Binder variants against a bacterial DUF3791 domain-containing protein

This site on a bacterial DUF3791 domain-containing protein posed a problem of mixed chemistry. Its largely helical surface presented methionine, phenylalanine and leucine side chains among several acidic ones, so a binder had to cover nonpolar groups while accommodating nearby charges. All structures were computed rather than measured, and every effect on binding should be read as a prediction.

Target sequence: MSKEMEFFTFLMEQYARYKNTTADKVLHQLDELNLTDYVFGMYEMYHSEAIENAFADIDKLIEAKSK

Starting minibinder, 94 residues: SAEEERAIVADVAEQLQEIADEAKEELEEAGGSEELEEIYAEAHAEMIELLIELFDEATANASPGVVRRIMVGFLMVLLDILNEVYELVEELKQ

Co-folded model of the target and the binder:
């Protein structure tokens, strides 16, 4: 659990940088779209791959939920 | 219970805010951009370490549903407070 939380914090910060926004706004957006559990649960995949794969995946998830 | 969960998250918020307040005081006294970044990095690491410690304590015997709700609450508070400190860093760099 602690590894998952630490990585998720890092992911939120890195994704926010990628989107030119802030990590708190990213988390609030994910929570509004009910994506937080899913993204957190992807720990095994996201932490073991290039982080840009996680960015692309999160972009697609947000786009899909926004339609 | 939902009341107990909210109290746990509020307690973490208080403790993280104490770290943030100390960091803000140090930032106001910093002599340059390199020192600002060092103060932020130290506060960031301290907050994450404390958050994980408090999370492990709060959820040691909790059900998966309770664990999840506490986790989300903790992360929301952490990221809100970290952004607050970072905004001061960016303000002082200008």
């Amino acid at each position: 659990m602690s590894k998952e939380m630490e990585f998720f914090t890092f992911l939120m910060e890195q994704y926010a940088r990628y989107k030119n926004t802030t990590a708190d706004k990213v988390l609030h957006q994910l929570d509004e779209l009910n994506l937080t559990d899913y993204v957190f649960g992807m720990y095994e995949m996201y932490h073991s791959e290039a982080i840009e794969n996680a960015f692309a995946d999160i972009d697609k998830l947000i786009e899909a939920k926004s339609k | 219970s939902a009341e107990e969960e909210r109290a746990i998250v509020a307690d973490v918020a208080e403790q993280l805010q104490e770290i943030a307040d100390e960091a803000k005081e140090e930032l106001e006294e910093a002599g340059g951009s390199e020192e600002l970044e060092e103060i932020y990095a130290e506060a960031h690491a301290e907050m994450i370490e404390l958050l994980i410690e408090l999370f492990d304590e709060a959820t040691a015997n909790a059900s998966p549903g309770v664990v999840r709700r506490i986790m989300v609450g903790f992360l929301m508070v952490l990221l809100d407070i970290l952004n607050e400190v970072y905004e001061l860093v960016e303000e002082l760099k200008q």

In the starting model, binder helix 2 placed Leu51, Ile52 and Phe55 against the target's N-terminal Met1, Ser2 and Met5, while its His44 hydrogen-bonded to target Glu13. Helix 3 supplied the nonpolar Met71, Leu75, Met76 and Leu79, along with a salt bridge from Arg68 to target Asp37. Each trial was made from the running best and compared with it.

Trial 1. M71V was predicted to impair binding and was not kept. Met71, on binder helix 3, lay against target Met5 and Phe40. Valine retained both partners, and binder Ile48 gained a contact with target Thr9, so the contacts alone did not explain the decline. A short, branched side chain may have fitted this helical position less well.

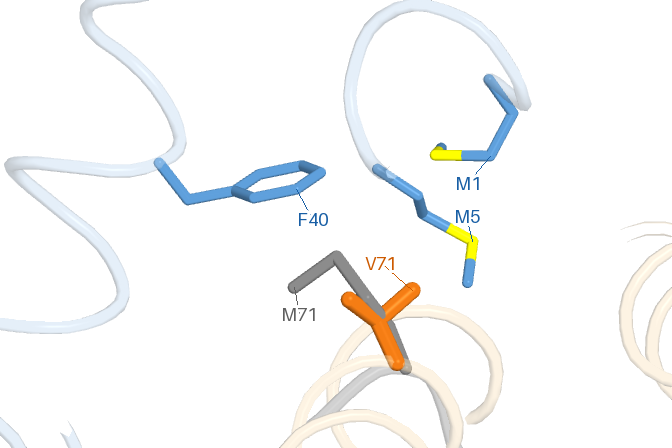
M71V beside target Met1, Met5 and Phe40, with the old side chain in gray, the new one in orange and target residues in blue. Here and below, any dashes link polar atoms that lie close in one sampled model; the text follows the consensus of the predictions, so the two can differ.

Trial 2. The replacement L78K was predicted to be severely damaging. Leu78, on binder helix 3, only grazed target Thr9, yet with lysine there the binder could not be placed reliably on the target. So slight a contact hardly accounted for the effect, and leucine may instead have supported the binder's own fold.

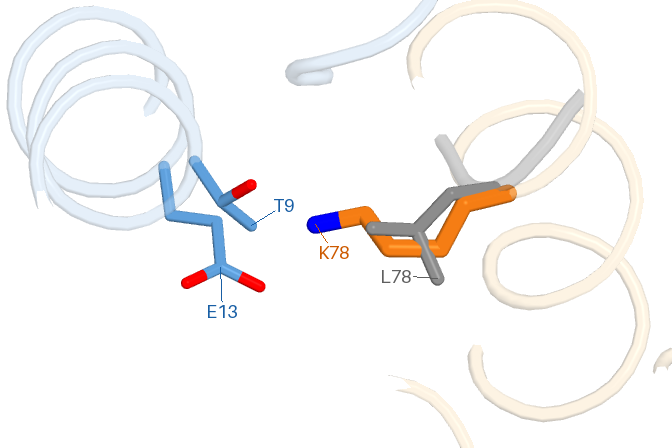
L78K, with the variant laid onto the earlier design's pose, near target Thr9 and Glu13.

Trial 3. At the same position, L78N was predicted to diminish binding sharply. Leucine's marginal contact with target Thr9 gave way to an uncertain complex. Because asparagine is neutral, lysine's charge could not explain both results, and the loss of a nonpolar side chain was the likelier common cause. Leu78 stayed.

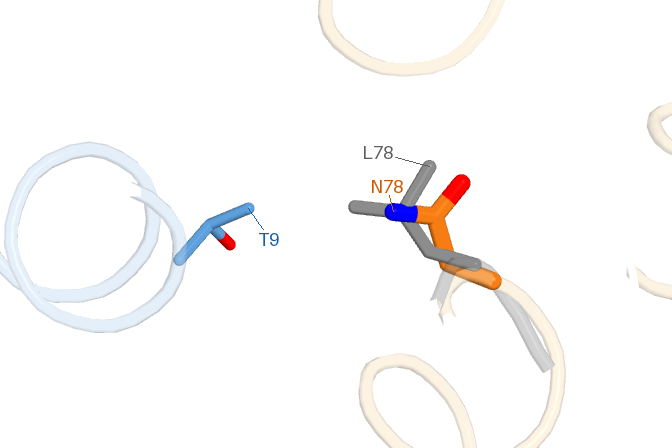
L78N shown with target Thr9.

Trial 4. L75Y was predicted to impair binding greatly and was set aside. Leu75, on binder helix 3, rested on target Met5 and Phe8, whereas the tyrosine variant had no dependable bound arrangement. Tyrosine adds both an aromatic ring and a hydroxyl at this nonpolar patch, and this trial alone could not separate their effects.

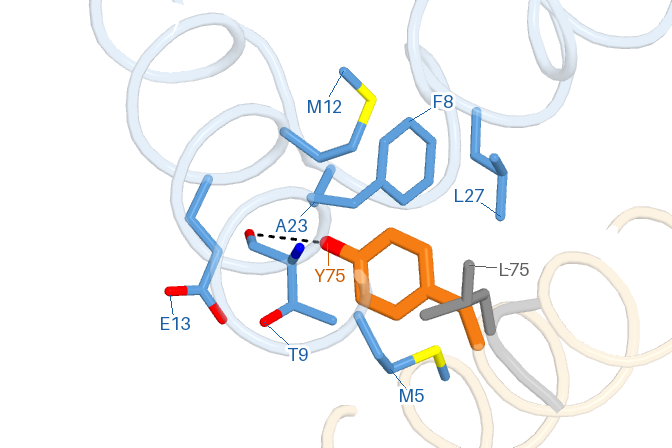
L75Y among target Met5, Phe8, Thr9, Met12, Glu13, Ala23 and Leu27.

Trial 5. Together, L79Y+D80S were predicted to diminish binding. On binder helix 3, Leu79 had covered target Met12, Ala23, Asp24 and Leu27. Tyrosine gave up Met12 and Leu27 while forming hydrogen bonds to target Glu13 and the Thr9 backbone. Ser80 removed a negative charge near target Asp24, but also a hydrogen bond to target His28. The new polar bonds may not have repaid the lost packing, although neither replacement was isolated. Both were dropped.

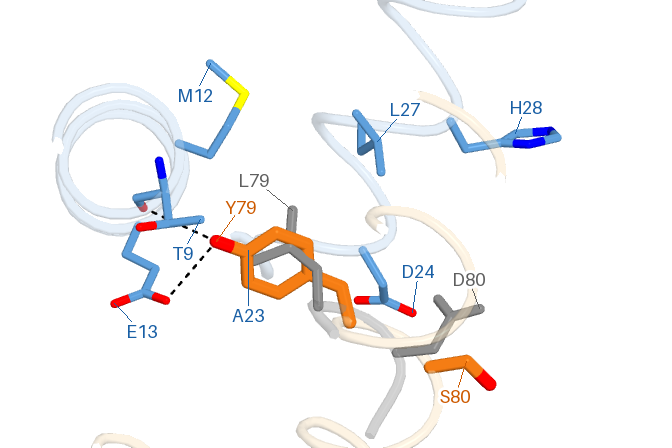
L79Y+D80S with target Thr9, Met12, Glu13, Ala23, Asp24, Leu27 and His28.

Trial 6. I52Q+R68K was predicted to be damaging, leaving the starting design as the running best. On binder helix 2, Gln52 kept isoleucine's contact with target Ser2 and added a hydrogen bond to its backbone. On helix 3, Lys68 scarcely reached target Asp37, where arginine had formed a salt bridge, and binder Asp80 lost its bond to target His28. Lysine's shorter reach was a plausible cause, but the pair could not be disentangled.

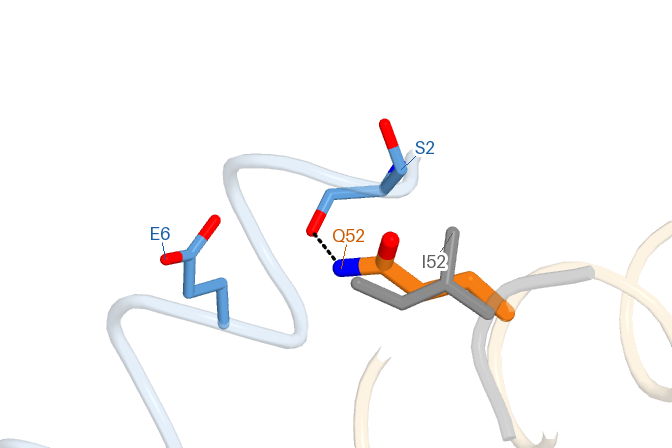
I52Q next to target Ser2 and Glu6.

Trial 7. L75F was predicted to improve binding and became the running best. Like leucine, phenylalanine lay against target Met5 and Phe8. Nearby, binder Ile52 gained contact with Met5 as binder Met71 lost it. The broader ring probably filled this nonpolar patch more fully, which suggested that tyrosine's difficulty had come from its hydroxyl, a group that takes extra room and is costly to bury.

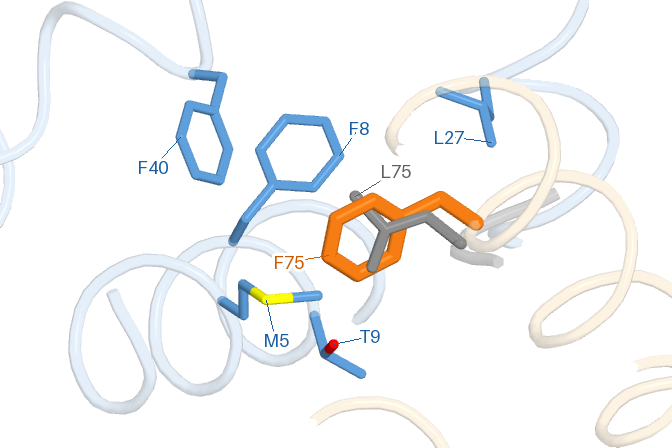
L75F among target Met5, Phe8, Thr9, Leu27 and Phe40.

Trial 8. Made on the Phe75 design, D56F was predicted to be highly damaging. Asp56, on binder helix 2, had only brushed target Met1, and the phenylalanine variant gave no trustworthy placement. A nonpolar ring can suit a methionine neighbor, so the contacts offered no clear explanation. Asp56 was retained.

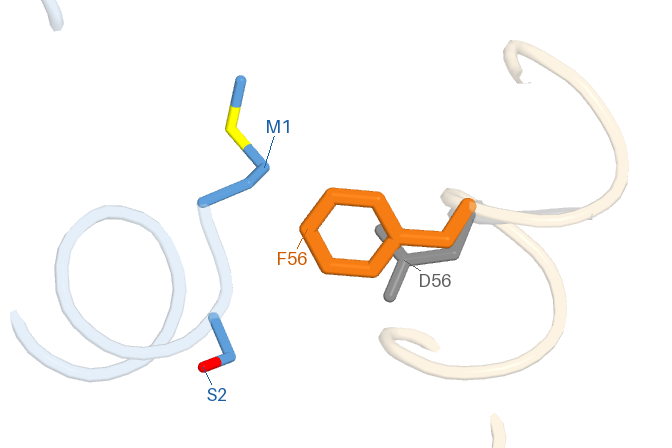
D56F, with the variant laid onto the earlier design's pose, beside target Met1 and Ser2.

Trial 9. The pair L51T+I52R was predicted to diminish binding greatly and was discarded. On binder helix 2, Leu51 had pressed against target Met5, and Ile52 against target Ser2, Met5 and Glu6. Threonine hardly reached Met5, while arginine kept only Ser2 and made no salt bridge to Glu6. Both replacements withdrew nonpolar cover from Met5, a likely reason for their joint cost.

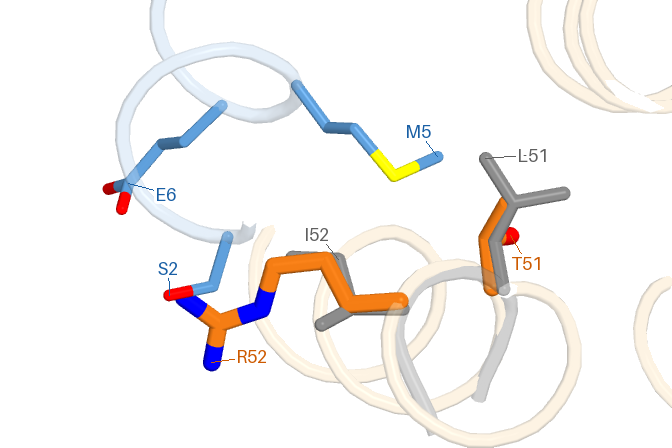
L51T+I52R facing target Ser2, Met5 and Glu6.

Trial 10. F75K was predicted to impair binding severely, so Phe75 remained. The binder's ring had sat on target Met5 and Phe8, and with lysine the model settled on no reliable complex. This patch presumably offered a charged amine nothing to make up for the water it would have to shed.

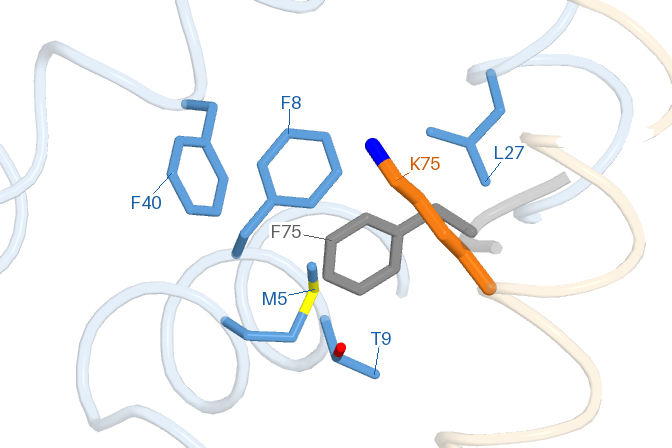
F75K with target Met5, Phe8, Thr9, Leu27 and Phe40.

Trial 11. I48V was predicted to be advantageous and joined L75F in the running best. Ile48, on binder helix 2, had by now been touching target Glu6 and Thr9, whereas valine touched only Glu6. The contacts did not explain the gain. Trimming one carbon while staying nonpolar may have let neighboring side chains settle more comfortably.

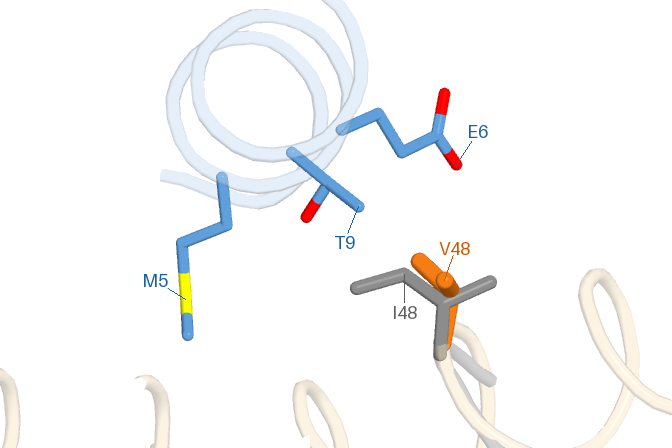
I48V near target Met5, Glu6 and Thr9.

Trial 12. In combination, D56A+M71L were predicted to be very damaging, and neither was kept. Binder Asp56 had lain at the fringe of target Met1, and binder Met71 against target Phe40, but the variant's position was too uncertain to assign new contacts. Earlier replacements at each site had also fared poorly, so either could have been responsible.

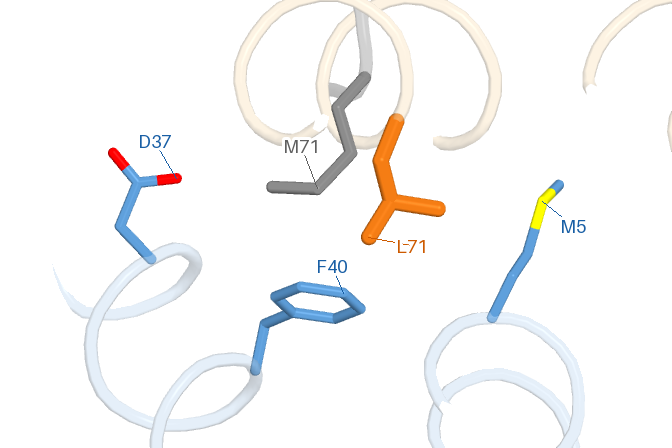
M71L beside target Met5, Asp37 and Phe40.

Trial 13. V72E was predicted to diminish binding. Val72, on binder helix 3, had made glancing contact with target Leu27, Asp31 and Thr36. Glutamate brought a negative charge close to Asp31, and binder Met76 lost its contact with that residue. Repulsion between the carboxylates was the simplest reading, and valine stayed.

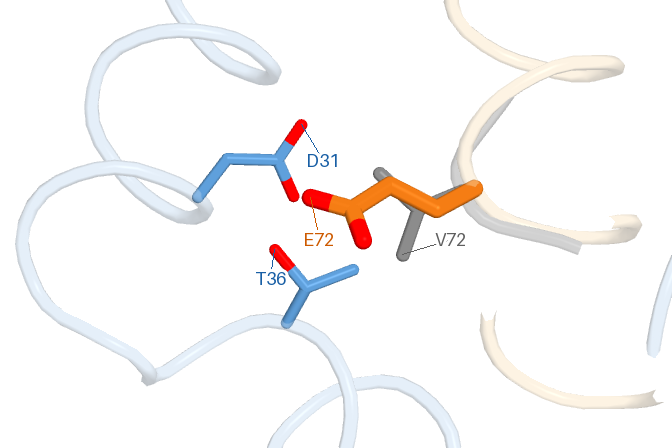
V72E alongside target Asp31 and Thr36.

Trial 14. F55R+D80Q was predicted to be tolerated, with binding essentially unchanged, and the running best stood. On binder helix 2, Arg55 kept phenylalanine's contacts with target Met1 and Met5, probably through its hydrocarbon stem. On helix 3, Gln80 rested against target Asp24 without aspartate's like charge. Binder Met71 regained target Met5, while binder Met76 lost target Asp31. The replacements may each have been neutral, or their effects may have cancelled.

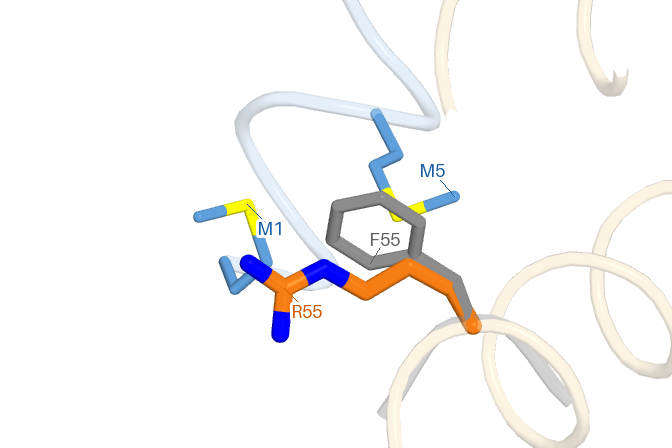
F55R with target Met1 and Met5.

Trial 15. M71R+D80K was predicted to boost binding, and both replacements were carried forward. Binder Arg71 preserved methionine's contact with target Phe40 and added a salt bridge to target Asp37. Binder Lys80 lay against target Asp24, removing the like-charge pairing without forming a salt bridge. Binder Met76 again lost target Asp31. Positive charge on helix 3 plausibly complemented this acidic surface, though neither replacement could be credited alone.

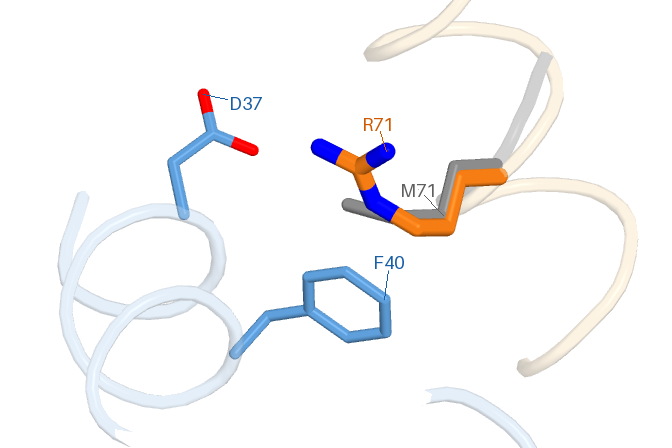
M71R next to target Asp37 and Phe40.

Trial 16. R71E+F75T was predicted to impair binding drastically and was not adopted. Binder Arg71 had engaged target Asp37 and Phe40, and binder Phe75 had covered target Met5, Phe8 and Phe40. No credible bound arrangement emerged for the variant. Glutamate would be expected to repel Asp37, and the small, polar threonine to leave the nonpolar patch poorly covered, but their shares of the loss were unknown.

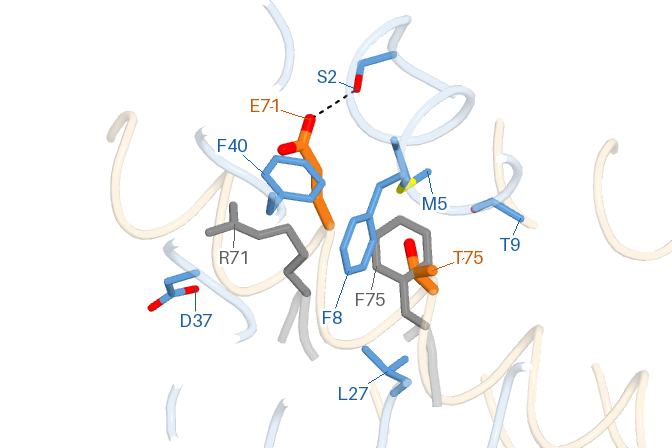
R71E+F75T among target Ser2, Met5, Phe8, Thr9, Leu27, Asp37 and Phe40.

The best design overall came from trial 15 and carried I48V+M71R+L75F+D80K. It was predicted to bind far better than the starting design, and its interface was modeled with confidence.

Final sequence: SAEEERAIVADVAEQLQEIADEAKEELEEAGGSEELEEIYAEAHAEMVELLIELFDEATANASPGVVRRIRVGFFMVLLKILNEVYELVEELKQ

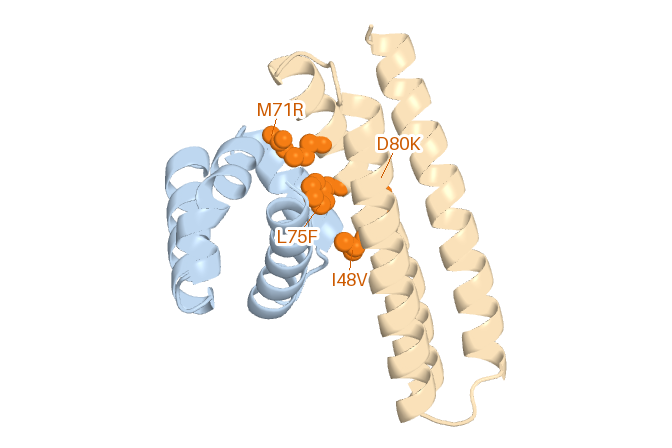
The whole final complex, with the target in pale blue, the binder in pale orange and side chains that differ from the start as orange spheres.

Against this target, the predictions favored a nonpolar center on the binder. Phenylalanine was the best residue tried at position 75, over target Met5, Phe8 and Phe40. Binder Leu51 and Ile52 covered target Met5, and binder Leu79 covered target Met12 and Leu27, although these three were changed only in paired trials. Valine was preferred to isoleucine at 48, and position 55 kept its contacts with either phenylalanine or arginine.

Around that center, the predictions favored long, positive side chains facing the target's acids: binder Arg68 and Arg71 at Asp37, and binder Lys80 at Asp24, again on evidence from pairs. Binder His44 kept its hydrogen bond to target Glu13 but was never varied. The choices to avoid in the binder were tyrosine or lysine at 75, polar replacements at 51 and 52 together, valine at 71, and acidic side chains near the target's aspartates. Binder Leu78 and Asp56 were best left alone despite their faint contacts, since every variant that changed either was predicted to bind far worse.